# Fitting a nanobody to glucose PTS transporter subunit EIIB

A site that mixes charged, polar and nonpolar groups poses a problem of compensation: binding strips water from all of them, and buried polar groups need new partners. The site studied here, on glucose PTS transporter subunit EIIB from Bacilli, presented such a mixture, with arginines and amides on its strands and isoleucines and a tryptophan in its loops.

Target sequence: MAQKDYSQLAKAIVAGVGGKENIDSLIHCITRLRFYLKDESKAQTETIKALDGVINVQKASGQYQVVIGNQVTAVYDAVIAEIGADFADEDETAQVVAKTKRKQNLTPWGT

Starting nanobody: QVQLQESGGGLVQAGGSLRLSCAASGNISSILLTGWYRQAPGKEREFVAAIDIDGMTDYADSVKGRFTISRDNAKNTVYLQMNSLKPEDTAVYYCASNGRDYWGQGTQVTVSS

Computed backbone of the complex, before any changes:
């Protein structure tokens, strides 16, 4: 089973958000990386938007959100490999993903 | 496999409005995010707007405040309401799902001065 290697994209995203030193923590939803950054002004937003595999960047709810789409989990894993597991908030990620799965089961898409 | 069908394009005067539709069929339960992209002659395709199944939206800076993306789950359709149209919005508009895995055929939008 072949998997794409997202390590280069992950390195570029980490550098673009101002480096590991600028990251408090990282979660993901079903489509987005959601960074909690120490200083959002250090992020090179136009550089990140231009990366192959990034759809858009949005700053919302105190989060620096990098929109990936259906490959988000693979990209998230690659980012955590770059910066370390201590940056992951797996409980918040699980809650966000579980909330979306409940909505998906209740929508006409899934009936 | 997912099929996407755009509609709603046409000719409109500057300052006018148009609503594009992107109807999805096939394995629609696999759709996590649907987006609109546009391509003007001689230019690269650019991102316009996206909406995910949580209802979260994203917009290109060039369209913020003028365009609104929305979703009707009962109709499996994503809409792009385009207001205050300008000649520079002239392009073929494409919808795409799941990070550009599936594309529609495109619909032409022409904004005359």
């Amino acid at each position: 089973m072949a998997q794409k290697d997202y390590s280069q994209l992950a390195k570029a995203i980490v550098a673009g958000v101002g480096g590991k030193e600028n990251i408090d923590s990282l979660i993901h939803c079903i489509t987005r990386l959601r960074f909690y950054l120490k200083d959002e002004s250090k992020a090179q937003t136009e550089t990140i938007k231009a990366l192959d595999g990034v759809i858009n960047v949005q700053k919302a709810s105190g989060q620096y959100q990098v929109v990936i789409g259906n490959q988000v989990t693979a990209v998230y894993d690659a980012v955590i490999a770059e910066i370390g597991a201590d940056f992951a908030d797996e409980d918040e990620t699980a809650q966000v993903v579980a909330k979306t799965k409940r909505k998906q089961n209740l929508t006409p898409w899934g009936t | 496999q997912v099929q996407l069908q755009e509609s709603g394009g046409g000719l409109v005067q500057a300052g006018g409005s148009l609503r594009l539709s992107c109807a999805a069929s096939g394995n629609i339960s696999s759709i996590l995010l649907t987006g609109w992209y546009r391509q003007a002659p001689g230019k690269e395709r650019e991102f316009v707007a996206a909406i995910d199944i949580d209802g979260m939206t994203d917009y290109a800076d060039s369209v913020k405040g003028r365009f609104t993306i929305s979703r009707d789950n009962a109709k499996n359709t994503v809409y792009l309401q385009m207001n205050s149209l300008k000649p520079e919005d002239t392009a073929v508009y494409y919808c795409a799902s799941n990070g550009r895995d599936y594309w529609g055929q495109g619909t032409q939008v022409t904004v005359s001065s």

Residues were numbered sequentially along each chain, rather than by an antibody convention. All structures and binding outcomes came from prediction, and none was measured. Each variant was built on the best design so far and compared with it.

## D54T and T57G

In the binder's CDR2, Asp54 lay against target Thr100 and hydrogen-bonded to it, while Thr57 only grazed target Arg32 and Gln58. With threonine at 54 and glycine at 57, predicted affinity fell, and the starting design was retained.

Thr54 rested against target Lys103 instead, and binder Asp52 lost its hydrogen bond to target Thr31. The missing hydrogen bonds or a more flexible backbone at Gly57 could have been responsible.

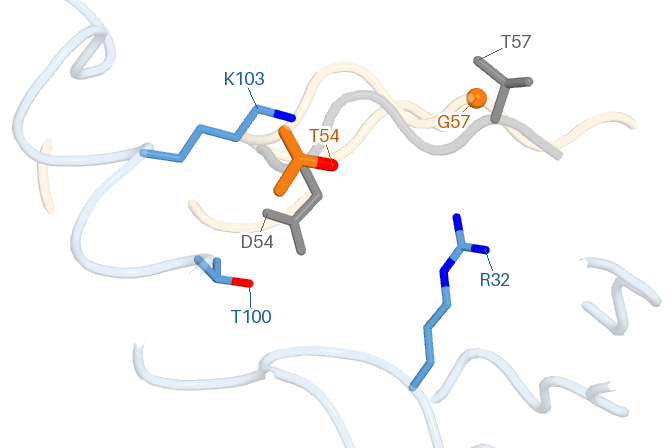
D54T and T57G near target Arg32, Thr100 and Lys103, with old side chains in gray, new in orange and target residues in blue. These views use one predicted model apiece and draw its polar contacts as dashes; the text goes by what most predictions agree on, which may be fewer bonds.

## L32V and M56E

Leu32 in CDR1 contacted target Ile30 and Asn70, and Met56 in CDR2 leaned on target Arg32. Replacing them with valine and glutamate was expected to enhance affinity, and both replacements were carried forward.

Glu56 formed salt bridges with target Arg32 and Arg34, placing a negative charge beside a positive stretch of strand. The shorter Val32 kept leucine's partners and added target Thr31. Charge pairing and a closer fit were both plausible contributors.

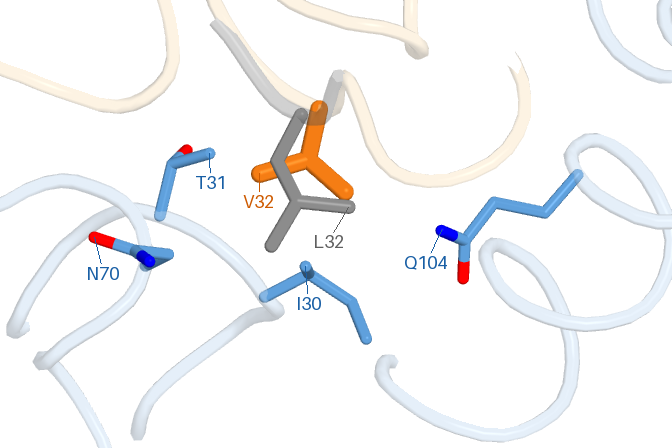
L32V among target Ile30, Thr31, Asn70 and Gln104.

## D54N

In this background, binder Asp54 made a salt bridge with target Lys103 as well as its contacts with Thr100. Asparagine, similar in shape but uncharged, was predicted to be deleterious and was not kept.

Asn54 preserved the Thr100 contacts but had a backbone hydrogen bond to Lys103 in place of the bridge, and binder Leu33 came away from target Thr31. The charge probably mattered in this particular arrangement, where it had a lysine partner.

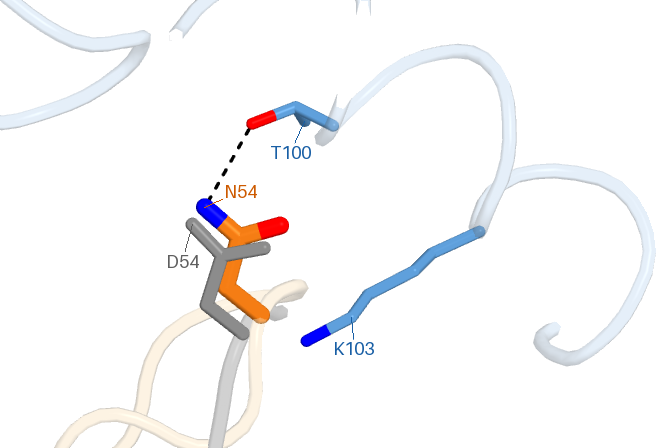
D54N beside target Thr100 and Lys103.

## D58T

Asp58 in CDR2 formed a salt bridge with target Arg32. The threonine variant outperformed its parent in silico and became the best design so far.

Thr58 hydrogen-bonded to Asn56 and Gln58 on a target strand. Binder Thr57 gained a backbone hydrogen bond to Arg32, and binder Ile53 settled against target Ile30 and Thr100, although binder Asp52 lost its bridge to Arg32. With Glu56 already paired to that arginine, a small hydroxyl suited to the nearby amides was probably more useful than another carboxylate.

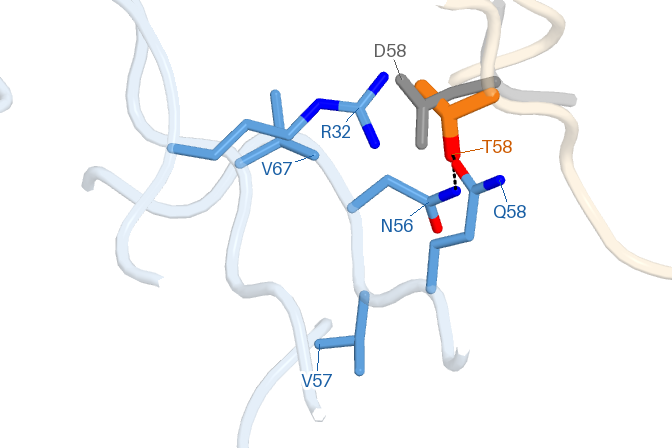
D58T with target Arg32, Asn56, Gln58 and Val67.

## I31R and L33G

In CDR1, Ile31 rested on target Trp109 and Leu33 on target Thr31. When they became arginine and glycine, predicted affinity fell sharply, and the pair was discarded.

The variant could not be placed reliably on the target, so its contacts were unknown. Introducing a charge beside the indole ring while deleting a nearby hydrophobic side chain may have undermined the loop's packing.

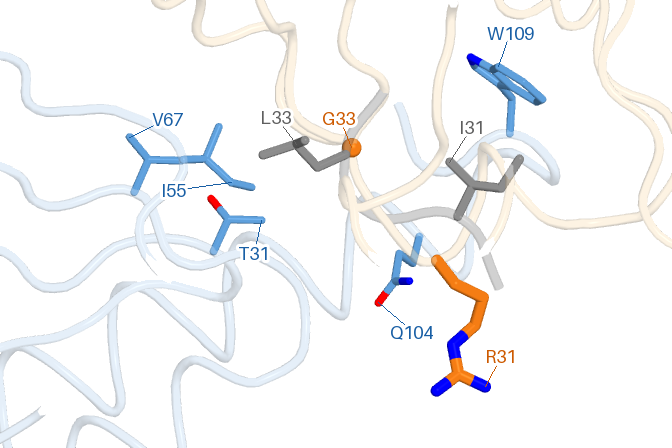
I31R and L33G laid onto the earlier design's pose, near target Thr31, Ile55 and Trp109.

## D54S

Binder Asp54 still touched and hydrogen-bonded to target Thr100, but no longer bridged to Lys103. Serine was predicted to be neutral, so aspartate stayed.

Ser54 lay against Thr100 without the hydrogen bond. In the framework, Asn73 gained contact with target Thr107, while Arg71 lost a hydrogen bond to the backbone of target Trp109. Without a lysine partner, the carboxylate appeared dispensable, which could explain the contrast with D54N.

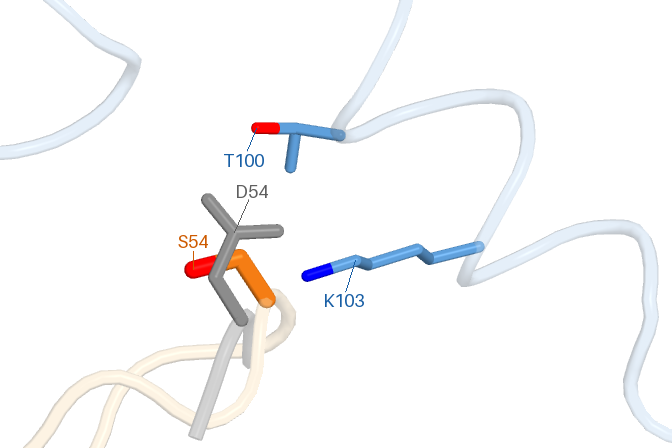
D54S beside target Thr100 and Lys103.

## E56G and G99R

Binder Glu56 paired with target Arg32 and Arg34, whereas Gly99 in CDR3 only brushed target Ile55, Ile68 and Gly69. The variant with glycine at 56 and arginine at 99 underperformed in silico and was set aside.

Gly56 scarcely reached Arg32, and Arg99 lay against target Gln71. Binder Asp52 recovered its bridge to Arg32, but binder Asp54 lost its hydrogen bond to target Thr100. Removing the glutamate's charge pairing was a likely cost, though the bulky arginine may also have contributed.

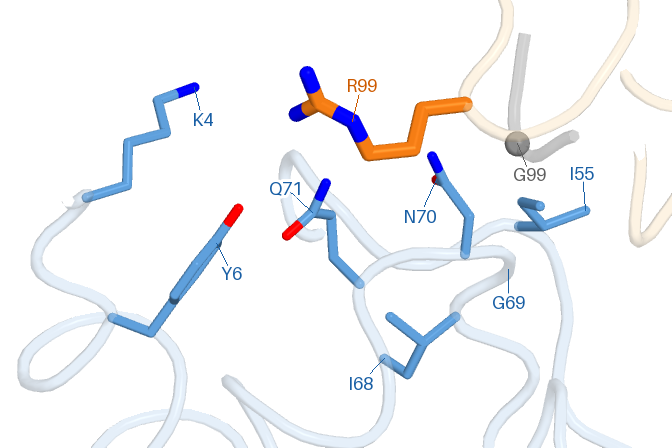
G99R near target Ile55, Ile68, Gly69, Asn70 and Gln71.

## D54I and R100K

Binder Asp54 hydrogen-bonded to target Thr100, and Arg100 in CDR3 formed a salt bridge with the target's Asp52. Replacement by isoleucine and lysine left predicted affinity about the same, and neither was adopted.

Ile54 fitted against target Thr100 and Lys103, while Lys100 found no lasting partner. Binder Glu56 lost its bridge to Arg32, but framework Asn73 gained contacts with target Thr107, Pro108 and Gly110. These gains and losses may have roughly cancelled.

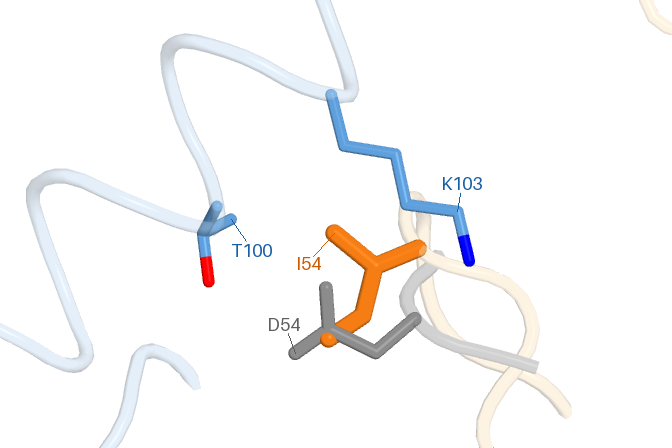
D54I beside target Thr100 and Lys103.

## I31V and N98V

Binder Ile31 contacted target Trp109, and Asn98 in CDR3 lay against target Asn70. Valine at both positions was expected to reduce affinity, so the earlier residues remained.

Val31, shorter by a carbon, hardly reached the tryptophan, and binder Leu33 lost contact with target Thr31. Val98 still touched Asn70. Poorer coverage of the indole was a reasonable explanation, but a penalty for placing a nonpolar group beside the target amide could not be excluded.

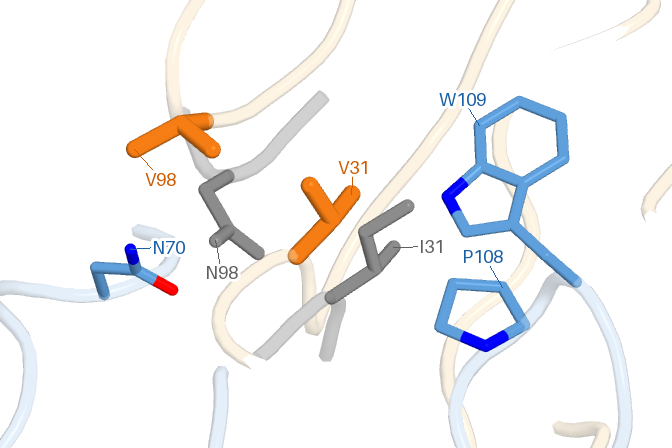
I31V and N98V with target Asn70, Pro108 and Trp109.

## G55Q and G99S

Gly55 in CDR2 had no persistent target contact, and Gly99 in CDR3 only skimmed target Ile55, Ile68 and Gly69. With glutamine at 55 and serine at 99, predicted affinity rose, and both entered the best design so far.

Ser99 hydrogen-bonded to the backbone of target Ile68 and Asn70, with further bonding to Asn70 that involved its own backbone. A short hydroxyl side chain can satisfy exposed peptide groups without crowding a loop. Serine was therefore the likelier contributor, although Gln55, still without a steady partner, might have influenced the shape of CDR2.

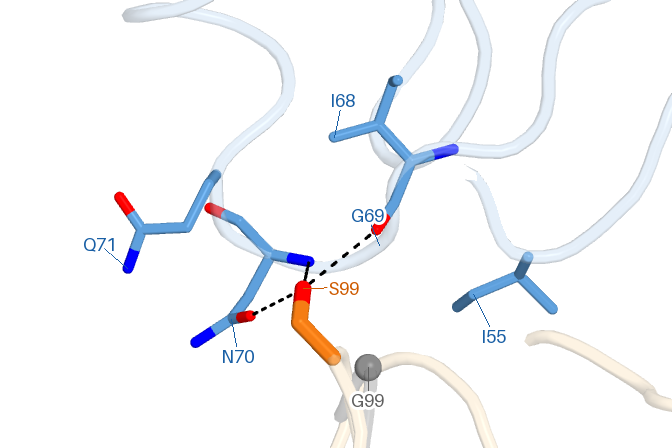
G99S among target Ile55, Ile68, Gly69, Asn70 and Gln71.

## D54A and T58Y

Binder Asp54 hydrogen-bonded to target Thr100, and binder Thr58 to target Asn56 and Gln58. Exchanging them for alanine and tyrosine was predicted to be strongly deleterious, and the variant was dropped.

No dependable model of the complex emerged. Because position 54 had tolerated serine and isoleucine, suspicion fell mainly on the tyrosine, whose ring may have been too large for threonine's place against the strand.

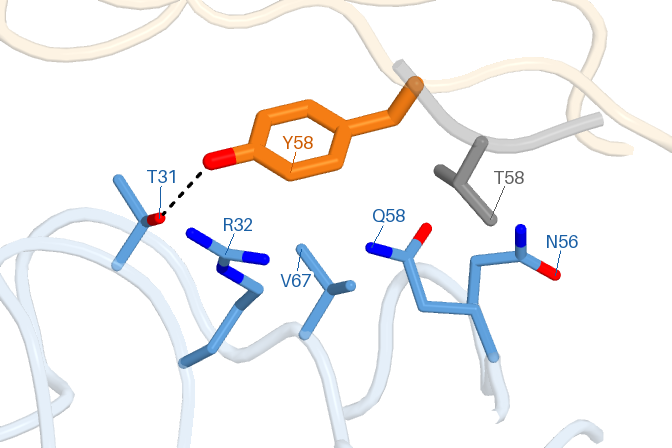
T58Y near target Arg32, Asn56, Gln58 and Val67.

## V32S

Val32 in CDR1 nestled against target Thr31 and Asn70. The serine variant underperformed in silico, and valine was retained.

Ser32 made only glancing contact with the same residues, and nothing else at the interface changed appreciably. This single replacement suggested that the position needed enough nonpolar bulk to fill the space between the target loops.

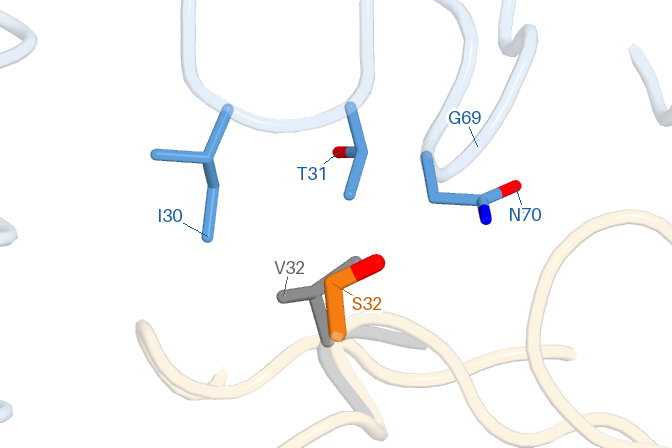
V32S with target Ile30, Thr31, Gly69 and Asn70.

## T57V and T58Q

Binder Thr57 made a backbone hydrogen bond to target Arg32, next to the bonds from Thr58 to target Asn56 and Gln58. Valine at 57 with glutamine at 58 was expected to reduce affinity greatly, and both threonines stayed.

The new glutamine bonded to target Gln58 and touched Val67 but missed Asn56, while Val57 lacked the bond to Arg32. Binder Tyr59 also lost its backbone hydrogen bond to Asn56, and framework Asp61 its salt bridge to target Lys49. The longer side chain may have displaced this whole segment, although valine's share was unresolved.

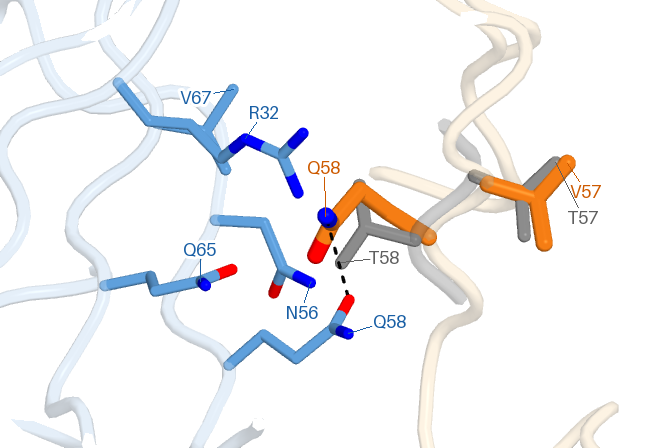
T57V and T58Q near target Arg32, Asn56, Gln58 and Val67.

## T34Y and R100F

Thr34 in CDR1 lay at the fringe of target Trp109, and binder Arg100 now only grazed target Gly53, Val54 and Ile55. With tyrosine and phenylalanine in their places, predicted affinity fell, and neither was kept.

Neither ring found a stable target contact, and framework Val78 lost its packing against Trp109. The added bulk may have disturbed the tryptophan's surroundings while offering little in return.

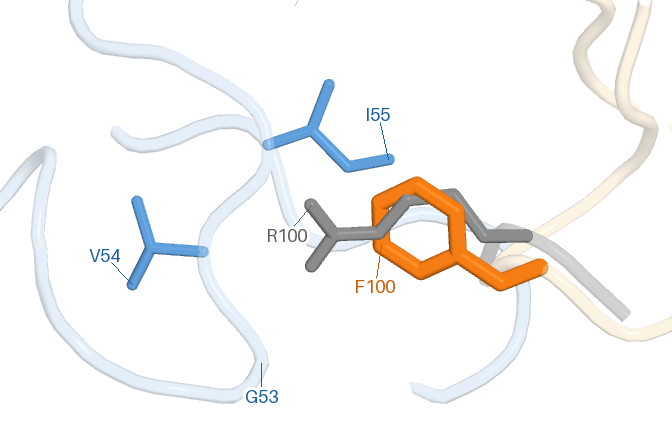
R100F near target Gly53, Val54 and Ile55.

## D54Y and S99G

Binder Asp54 bonded to target Thr100, while binder Ser99 bonded to target Ile68 and Asn70. Tyrosine at 54 combined with a return to glycine at 99 was predicted to be deleterious and was not carried forward.

Tyr54 spread across target Ile30, Thr100 and Lys101, but binder Asp52 lost its hydrogen bond to target Thr31. Gly99 merely brushed target Ile55. The result was consistent with a useful role for serine's hydrogen bonds, though tyrosine could have imposed its own cost.

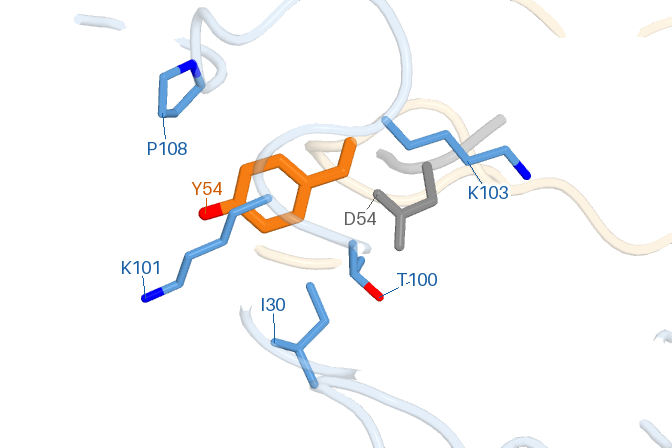
D54Y among target Ile30, Thr100, Lys101 and Lys103.

## Y59Q

Tyr59 in CDR2 engaged target Asn56 through a backbone hydrogen bond. Glutamine was predicted to be neutral, and tyrosine remained.

Gln59 made the same bond, and framework Asn73 picked up contact with target Pro108. The side chain probably mattered little because the main chain supplied the interaction.

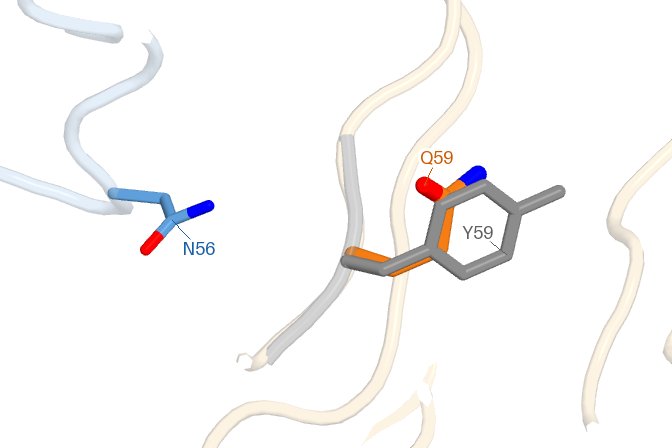
Y59Q beside target Asn56.

## S29R

Ser29 in CDR1 had no consistent target contact at this stage. Arginine left predicted affinity essentially unchanged and was not adopted.

Arg29 reached target Pro108, while Asp101 in CDR3 lost its hydrogen bond to target Asn70. The new peripheral contact may have been too weak to matter, or was offset by that loss.

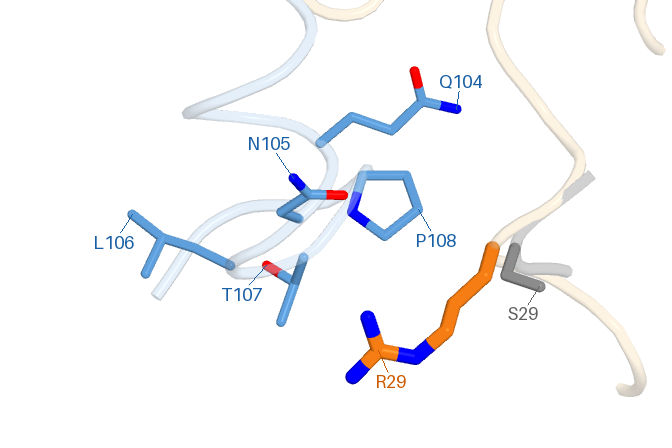
S29R near the target segment from Gln104 to Pro108.

## The design with L32V, G55Q, M56E, D58T and G99S

The best design overall combined these five replacements. It far outperformed the starting nanobody in silico, and its interface was modelled with confidence.

Final sequence: QVQLQESGGGLVQAGGSLRLSCAASGNISSIVLTGWYRQAPGKEREFVAAIDIDQETTYADSVKGRFTISRDNAKNTVYLQMNSLKPEDTAVYYCASNSRDYWGQGTQVTVSS

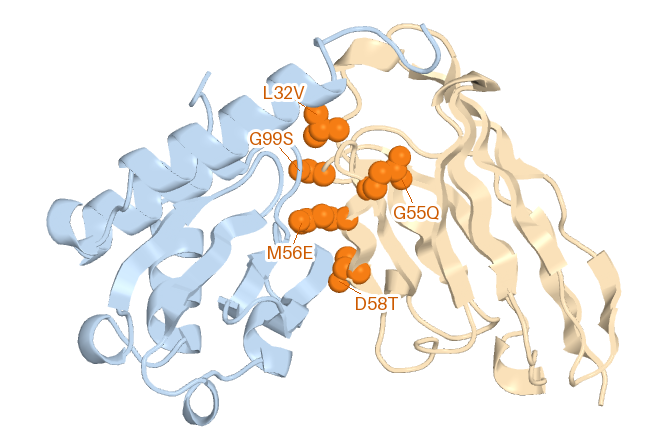
The whole final complex, with the target in pale blue, the binder in pale orange and side chains that differ from the start as orange spheres.

## What the target favored in a binder

The predictions favored a CDR2 matched to the target's strands: an acidic side chain at 56 facing Arg32 and Arg34, a small hydroxyl side chain at 58 facing Asn56 and Gln58, and backbone hydrogen bonds from 57 and 59. Binder Asp52 and Ile53 extended this surface to target Thr31 and Ile30, while framework Phe47 covered target Ile55 and Asp61 paired with target Lys49.

In CDR1, they favored branched nonpolar residues, with Val32 against target Thr31 and Asn70, and Ile31 joining framework Arg71, Asn73, Asn76 and Val78 around target Trp109. In CDR3, they favored a small hydrogen-bonding residue at 99, supported by Asn98 and Asp101 at target Asn70. Binder positions 29 and 59 each tolerated a replacement, and tolerance at 54 depended on context.

The predictions argued against shrinking binder residue 32 to serine or neutralizing Asp54 while it had a lysine partner. Less directly, through paired replacements, they also argued against long or aromatic side chains at 58, loss of hydrophobic bulk at 31 and 33, glycine at 56, 57 or 99, and aromatic rings at 34 and 100.